Target, oxalate decarboxylase OxdD from Bacillota (possibly a single domain of it): MKTERVENMCGGEGHVIIKHILGETELNGKCGLYAEVTLEPGCTLGYHEHHGESETYYILSGEGMYDDNGNSRAVKAGDVTYTPDNCGHGLLNTGLEDLVFMALIIKE

Starting nanobody: QVQLVESGGGLVQAGGTLKLSCAASGSISDLVYMAWYRQAPGKQRELVASIIDSGSTNYADSVKGRFTISKDNAENTLYLRMNSLKPEDTAVYYCKAYLFLLRRFRSYWGQGTQVTVSS

Structure prediction before any mutation:
């Protein structure tokens, strides 16, 4: 598994840690990403839009505030988010522990 | 434009109490997250306590039971009541806010207020 640290991802504050579960071969052009993502307290994954694809987050632990295509809502462990094609989203860790979630991008 | 102004810092003896205030002004509809951070010299800035619009709060283990975060929605002011202060609480304390403004989370920081706890 390959781990990345991305600073100010999508214009967010702080960094995002991305642990890739599948490599390019396994994704097979069908998915853009399958990864475990970590946001430390006070970090954000900046708002971004998806085009030609959708993205699902499955929250494993922690809590945060989620920008759901321009509407804010709370998320916590066990929650699932879904961003359809031509919509966007962002995520802020409002807790004192890491916010950890699975991210899956499915291509059209 | 949003501004955050901290006040209430100072010098206090160990075991003492201080109350920090952070007044938020400007276009402050839909405050979604406010927090206190602190930074001791040579250390990284650390989260002390946070509160979201629903009133849910979180605290660092090192301050649990001693510090209380609260907010006054009518005055858009965040408070940190610090009891039983210890020398290790000495730091510059910063107010941070996220607002959901123009359909996005936007963050703002105050200038900081010094807290010094003497033994």
């Amino acid at each position: 598994m390959k781990t990345e640290r991305v600073e100010n991802m999508c214009g967010g504050e702080g960094h995002v840690i991305i642990k890739h579960i599948l490599g390019e071969t396994e994704l097979n052009g069908k998915c853009g990403l399958y990864a475990e993502v970590t946001l430390e307290p006070g970090c954000t994954l900046g708002y971004h839009e998806h085009h030609g694809e959708s993205e699902t987050y499955y929250i494993l632990s922690g809590e945060g505030m989620y920008d759901d295509n321009g509407n804010s809502r709370a998320v916590k462990a066990g929650d699932v988010t879904y961003t359809p094609d031509n919509c966007g989203h962002g995520l802020l860790n409002t807790g004192l522990e890491d916010l950890v979630f699975m991210a899956l991008i499915i291509k059209e | 434009q949003v501004q955050l102004v901290e006040s209430g810092g100072g010098l206090v003896q160990a075991g003492g109490t201080l109350k920090l205030s952070c007044a938020a002004s400007g276009s402050i509809s839909d405050l979604v997250y406010m927090a206190w951070y602190r930074q001791a010299p040579g250390k990284q800035r650390e989260l002390v306590a946070s509160i979201i619009d629903s009133g849910s709060t979180n605290y660092a283990d090192s301050v649990k039971g001693r510090f209380t975060i609260s907010k006054d929605n009518a005055e858009n002011t965040l408070y940190l009541r610090m009891n039983s202060l210890k020398p290790e609480d000495t730091a510059v304390y910063y107010c941070k806010a996220y607002l959901f403004l123009l359909r996005r989370f936007r963050s703002y920081w105050g200038q900081g207020t010094q807290v010094t706890v003497s033994s």

The site lay on several strands of the target and their adjoining loops. The nanobody's CDR3 reached the target's Glu13, Thr44, Tyr47, Leu92 and the stretch from Met65 to Ser72. CDR1, CDR2 and framework residue Leu47 gathered around the target's Thr94, Leu96 and Glu63. Numbering is sequential along each chain, without an antibody scheme.

All structures and binding changes here were computed from predicted interfaces, and none was measured. Each candidate was made from, and compared with, the best design so far, called the parent.

## Candidate 1: R103Y

With R103Y in CDR3, the modelled interface deteriorated sharply. Arg103 had hydrogen-bonded to the backbone of the target's Asn69 and rested against Gly70. Tyrosine lacks arginine's charge and flexibility and may have been unable to do the same here, but the candidate could not be placed reliably enough to tell.

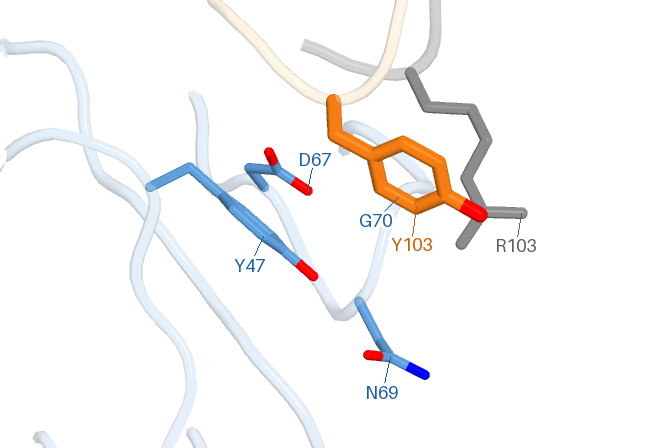
R103Y near the target's Tyr47, Asn69 and Gly70, with the old side chain in gray, the new one in orange and target residues in blue. Only one of the repeated predictions is pictured each time, with dashes for its possible hydrogen bonds; the text goes by what most predictions agree on, which may be fewer bonds.

## Candidate 2: R104V and F105T

The CDR3 pair R104V and F105T was expected to give a much weaker binder. Arg104 had leaned on the target's Tyr47, while Phe105 covered Met65, Tyr66, Asp67 and Ser72. No dependable binding geometry emerged. A small, polar threonine could hardly cover as much surface as a phenyl ring, although the valine may also have contributed.

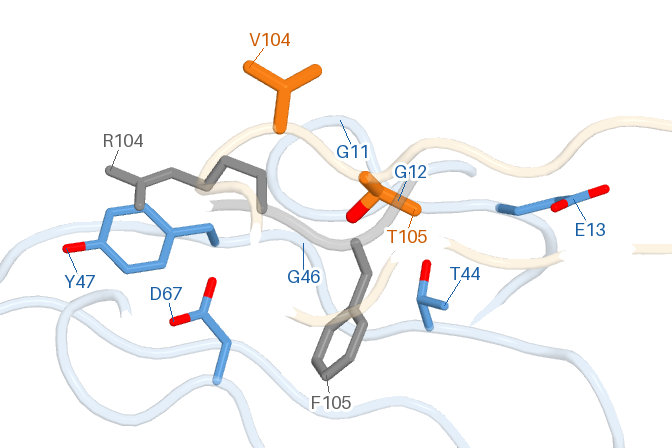
R104V and F105T laid onto the parent's pose, near the target's Glu13, Thr44, Tyr47 and Asp67.

## Candidate 3: R104A

R104A improved the modelled interface greatly. Where arginine had pressed against the target's Tyr47, alanine only grazed Tyr47 and Asp67. The gains came elsewhere: the nanobody's Arg103 formed a hydrogen bond to Tyr47, while its Asn58 and Tyr98 bonded to the backbones of the target's Thr94 and Gly42, respectively. Removing the long side chain may have let its neighbours settle more closely. This candidate became the parent.

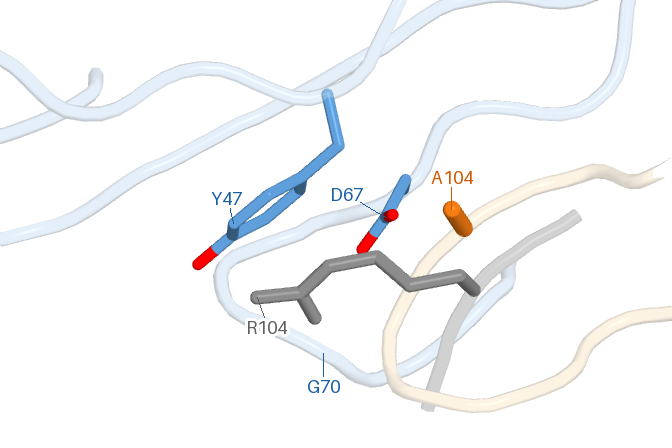
R104A beside the target's Tyr47, Asp67 and Gly70.

## Candidate 4: S50H and F105I

Combining S50H in CDR2 with F105I made the modelled interface deteriorate badly, and the complex became uncertain. Ser50 had bonded to the backbone of the target's Thr94, and Phe105 now reached Leu91 and Leu92 as well as its earlier partners. Histidine may have been too bulky for that close approach, or isoleucine a poor substitute for a flat ring.

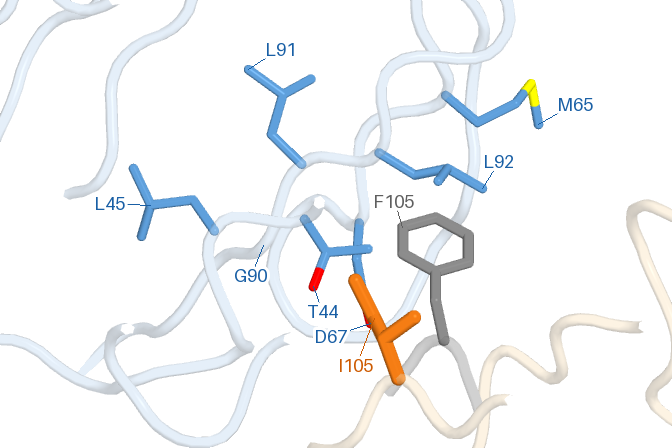
F105I among the target's Met65, Asp67, Leu91 and Leu92.

## Candidate 5: Y33T

A much weaker binder was predicted for Y33T in CDR1. The parent's Tyr33 lay against the target's Leu92 and Thr94, whereas the threonine variant had no trustworthy placement. Threonine kept a hydroxyl but gave up the ring and its reach, suggesting that this spot needed a large packing surface.

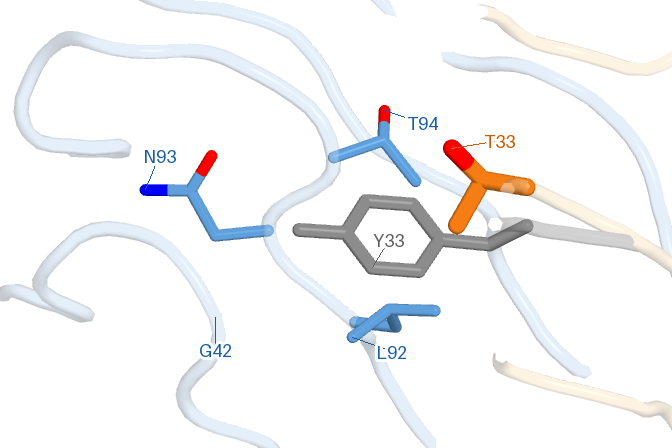
Y33T near the target's Leu92, Asn93 and Thr94.

## Candidate 6: K96R and F100Y

K96R and F100Y, both in CDR3, caused a steep deterioration of the modelled interface. Lys96 had made a salt bridge with the target's Glu13 and a hydrogen bond to the Gly42 backbone. Phe100 had lain across the target's Asp67, Gly70, Asn71 and Ser72. Both mutations were conservative, but a broader charged group or an added hydroxyl can upset a snug fit. The uncertain structure did not reveal which mattered.

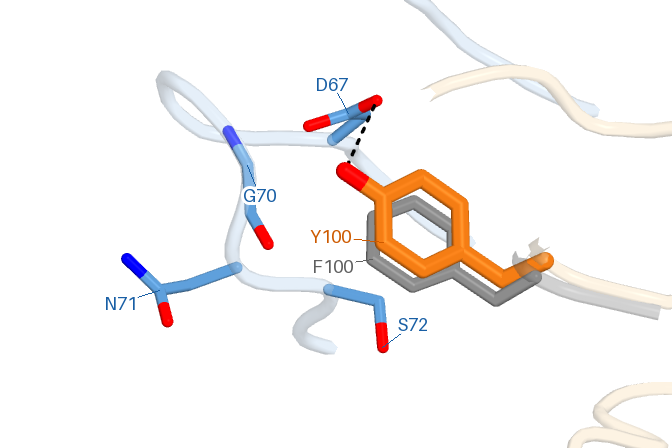
F100Y beside the target's Asp67, Gly70, Asn71 and Ser72.

## Candidate 7: Y98F

The Y98F candidate was expected to be a far weaker binder. Phenylalanine preserved the ring's packing against the target's Gly42, Thr44 and Leu92, but the hydrogen bonds to Glu13 and the Gly42 backbone vanished. Farther away, the nanobody's Leu47 left the target's Pro41, and Asn58 traded its bond to Thr94 for one to Glu63. Since only a hydroxyl had been removed, that group appeared to be an important anchor.

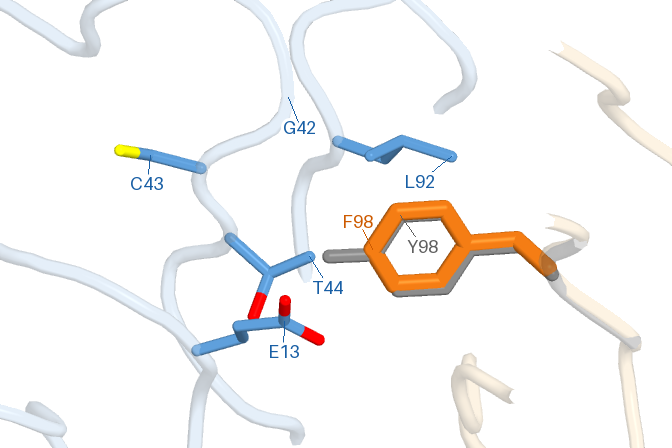
Y98F with the target's Glu13, Gly42, Thr44 and Leu92.

## Candidate 8: Y59F and Y98P

The modelled interface deteriorated severely with Y59F in CDR2 and Y98P in CDR3. Position 59 lost only a glancing contact with the target's Leu96. Proline at 98 still met Leu92 but surrendered tyrosine's other packing and its hydrogen bonds, making it the likelier cause. The nanobody shifted, bringing its Phe100 onto the target's Thr44, Gly46 and Tyr47, while its Ser50 and Lys96 lost their bonds to the target's backbone.

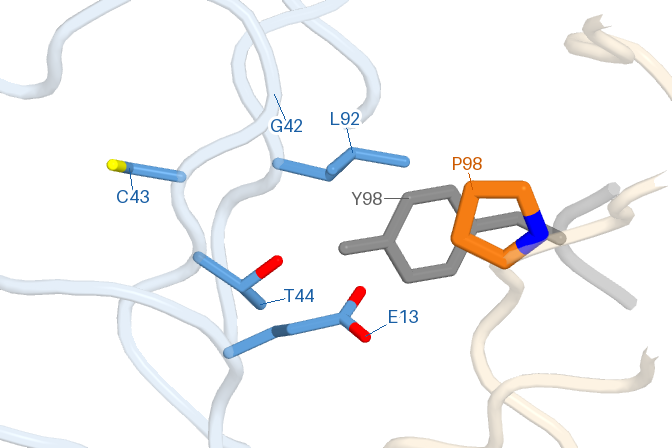
Y98P near the target's Glu13, Gly42, Thr44 and Leu92.

## Candidate 9: N58I

N58I in CDR2 was predicted to yield a much weaker binder. Asn58 had hydrogen-bonded to the backbone of the target's Thr94 while touching Gly95 and Leu96. Isoleucine is similar in size but branched and unable to make that side-chain bond, which may explain why no convincing complex was found.

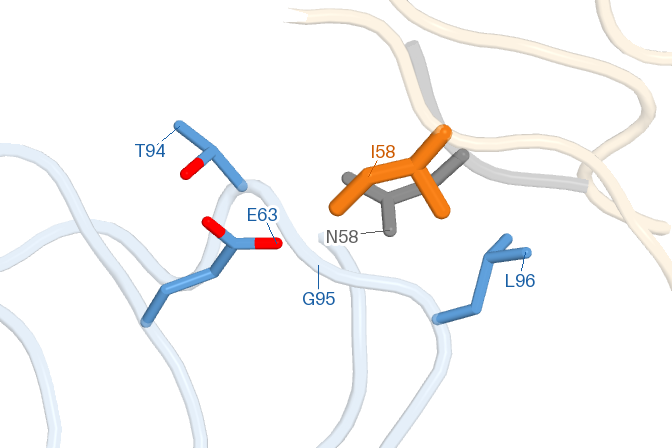
N58I beside the target's Glu63, Thr94, Gly95 and Leu96.

## Candidate 10: Y33L

Y33L made the modelled interface deteriorate, though less drastically than Y33T had. Leucine held on to the target's Thr94 but no longer reached Leu92. The nanobody's Ser50 and Ile52 lost their contacts with Thr94, and its Leu47 left Pro41, while Val32 and Phe105 gained the target's Met65 and Thr44, respectively. A medium-sized hydrophobic side chain seemed to replace only part of the ring.

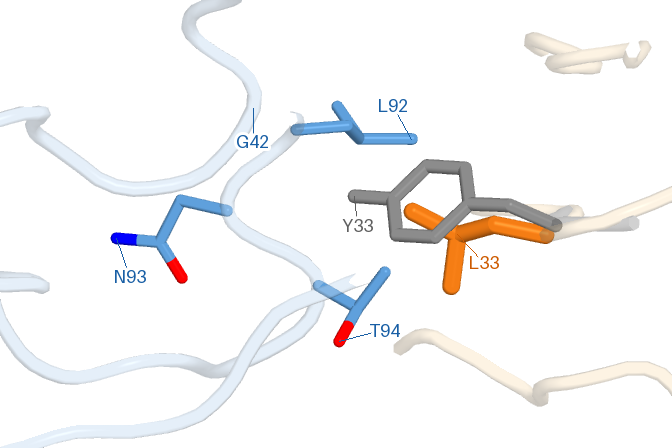
Y33L next to the target's Leu92, Asn93 and Thr94.

## Candidate 11: N58R and F100Y

Pairing N58R with F100Y gave what was expected to be a far weaker binder, with no well-defined position on the target. Arginine may have been too long to reproduce Asn58's bond to the target's Thr94 backbone. Tyrosine again added a hydroxyl where Phe100 had fitted against the target's Asp67 and Gly70 to Ser72, but neither appearance of F100Y isolated its effect.

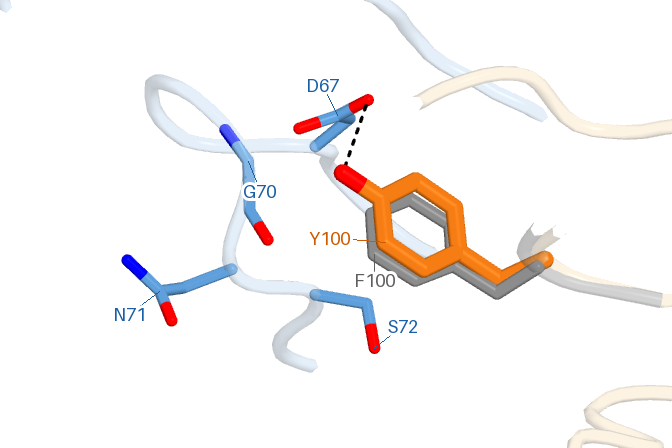
F100Y against the target's Asp67, Gly70, Asn71 and Ser72.

## Candidate 12: Y98H and F105K

Under Y98H and F105K, the modelled interface deteriorated heavily. Histidine was probably too short to copy Tyr98's bonds to the target's Glu13 and Gly42. Lysine introduced a charge where Phe105 had covered the target's hydrophobic Met65, Leu91 and Leu92. Either could have done the damage, and the predicted structure was too doubtful to decide.

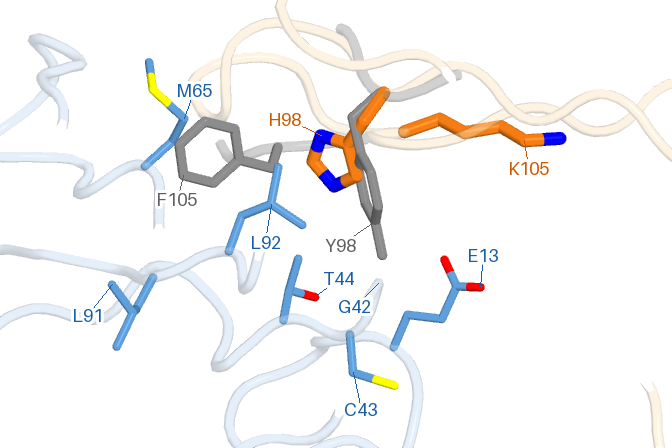
Y98H and F105K laid onto the parent's pose, near the target's Glu13, Gly42, Met65 and Leu92.

## Candidate 13: K96Y and R103S

K96Y with R103S was also expected to be a much weaker binder. Neutral tyrosine could not replace Lys96's salt bridge to the target's Glu13. Serine was likely too short to span the target's Tyr47, Asn69 and Gly70 as Arg103 had. The candidate's placement was unreliable, and the two effects could not be separated.

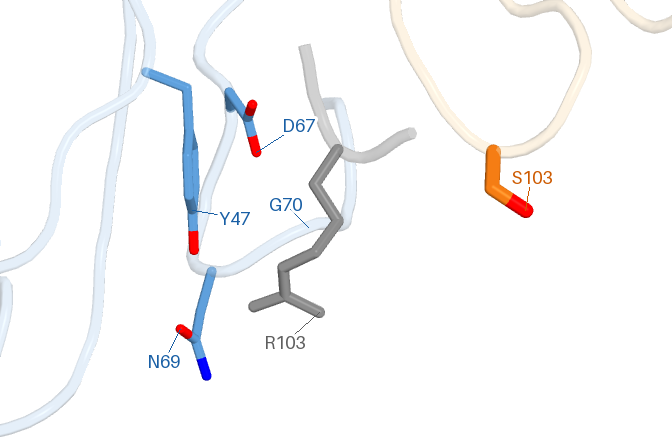
R103S laid onto the parent's pose, beside the target's Tyr47, Asn69 and Gly70.

## Candidate 14: S56R and R103Y

S56R in CDR2, together with R103Y, improved the modelled interface. Ser56 had scarcely reached the target's Glu63, but arginine lay against it and formed a salt bridge. The nanobody's Asn58 also switched its hydrogen bond from Thr94 to Glu63. Tyr103 gave up arginine's hydrogen bonds yet rested on the target's Tyr47, Asn69 and Gly70, while the nanobody's Phe105 lost touch with Tyr66 and Ser72.

R103Y alone had fared poorly in the starting design, so its effect probably depended on context. Ala104 may have made room for it, or the new salt bridge may have outweighed its cost. Both mutations passed into the new parent.

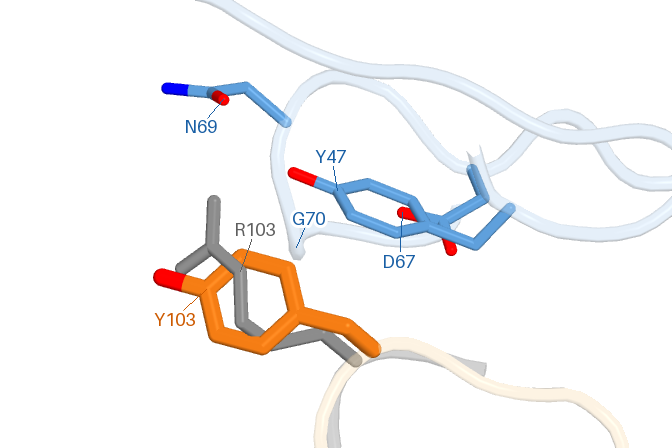
R103Y with the target's Tyr47, Asp67, Asn69 and Gly70.

## Candidate 15: S50I and Y98K

A large deterioration of the modelled interface followed S50I and Y98K, leaving the binding mode unresolved. Isoleucine removed the hydroxyl with which Ser50 could bond to the target's Thr94 backbone. Lysine might in principle have paired with the target's Glu13, but it lacked the ring that Tyr98 laid over Gly42, Thr44 and Leu92.

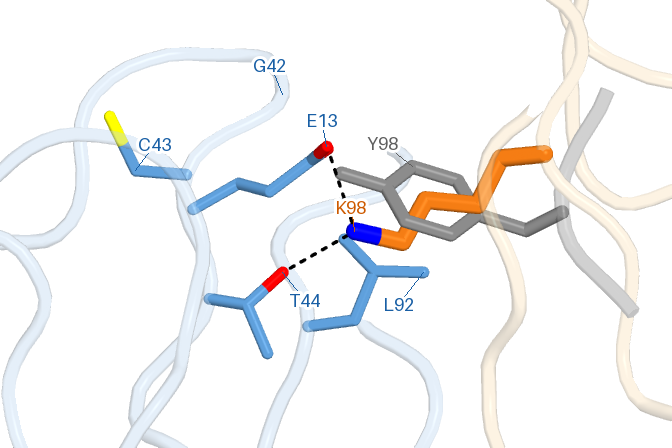
Y98K near the target's Glu13, Gly42, Thr44 and Leu92.

## Candidate 16: Y33F and S107H

The candidate carrying Y33F and the CDR3 mutation S107H was predicted to be a far weaker binder. Phenylalanine retained the ring that had met the target's Leu92 and Thr94, while histidine replaced a small serine bonded to the target's Glu13. Crowding around that glutamate was plausible, but without a reliable structure, a role for Tyr33's hydroxyl could not be excluded.

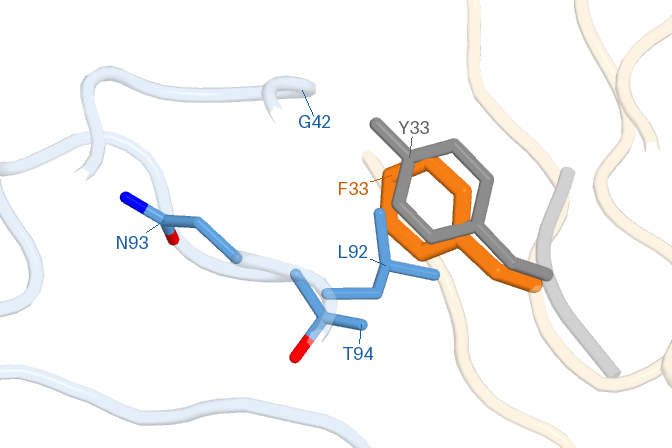
Y33F by the target's Leu92, Asn93 and Thr94.

## Candidate 17: L31I and A104Q

L31I in CDR1 and A104Q in CDR3 were together expected to make a stronger binder. Neither leucine nor isoleucine at 31 made steady contact with the target. Gln104 merely brushed the target's Tyr47 and Asp67, where alanine had brushed Asp67. These contacts did not explain the gain, and both mutations were kept.

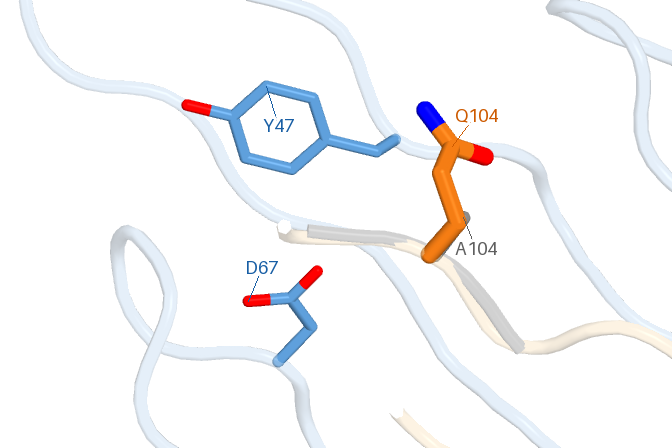
A104Q beside the target's Tyr47 and Asp67.

## The resulting design

Candidate 17 was the best design overall: QVQLVESGGGLVQAGGTLKLSCAASGSISDIVYMAWYRQAPGKQRELVASIIDSGRTNYADSVKGRFTISKDNAENTLYLRMNSLKPEDTAVYYCKAYLFLLYQFRSYWGQGTQVTVSS

It differed from the start by L31I, S56R, R103Y and R104Q, the last by way of alanine. Its interface was confidently predicted, and it was expected to be a much stronger binder than the starting nanobody.

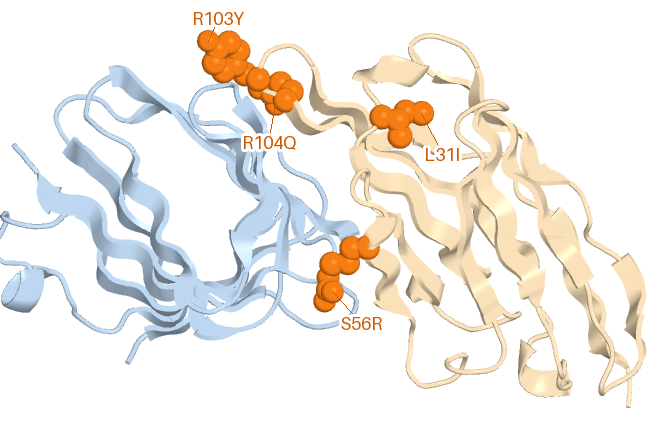
The whole final complex, with the target in pale blue, the nanobody in pale orange and side chains differing from the start as orange spheres.

## What this target wanted

The predictions favored polar partners for the target's exposed glutamates. Its Glu13 was held by the nanobody's Lys96, Ser107 and Tyr98, whose hydroxyl had the clearest individual support. Its Glu63 suited a long, positive Arg56 alongside Asn58. Small polar side chains at 50 and 58 fitted the turn around the target's Thr94, and no candidate with a bulkier or nonpolar replacement there improved.

The predictions also favored broad aromatic surfaces on the nanobody: Tyr33 on the target's Leu92 and Thr94, Phe105 on Met65, Leu91 and Leu92, and Phe100 along Asp67 and Gly70 to Ser72. The evidence for both phenylalanines came only from paired mutations. Position 103 accommodated arginine or, in the later background, tyrosine, while 104 did better with a neutral side chain making little contact than with arginine.

The changes to avoid were shrinking those rings, removing Tyr98's hydroxyl and, less certainly, disturbing the other partners of Glu13. The nanobody's Asp61 remained close to the target's Glu97, a possible repulsion that no candidate tested.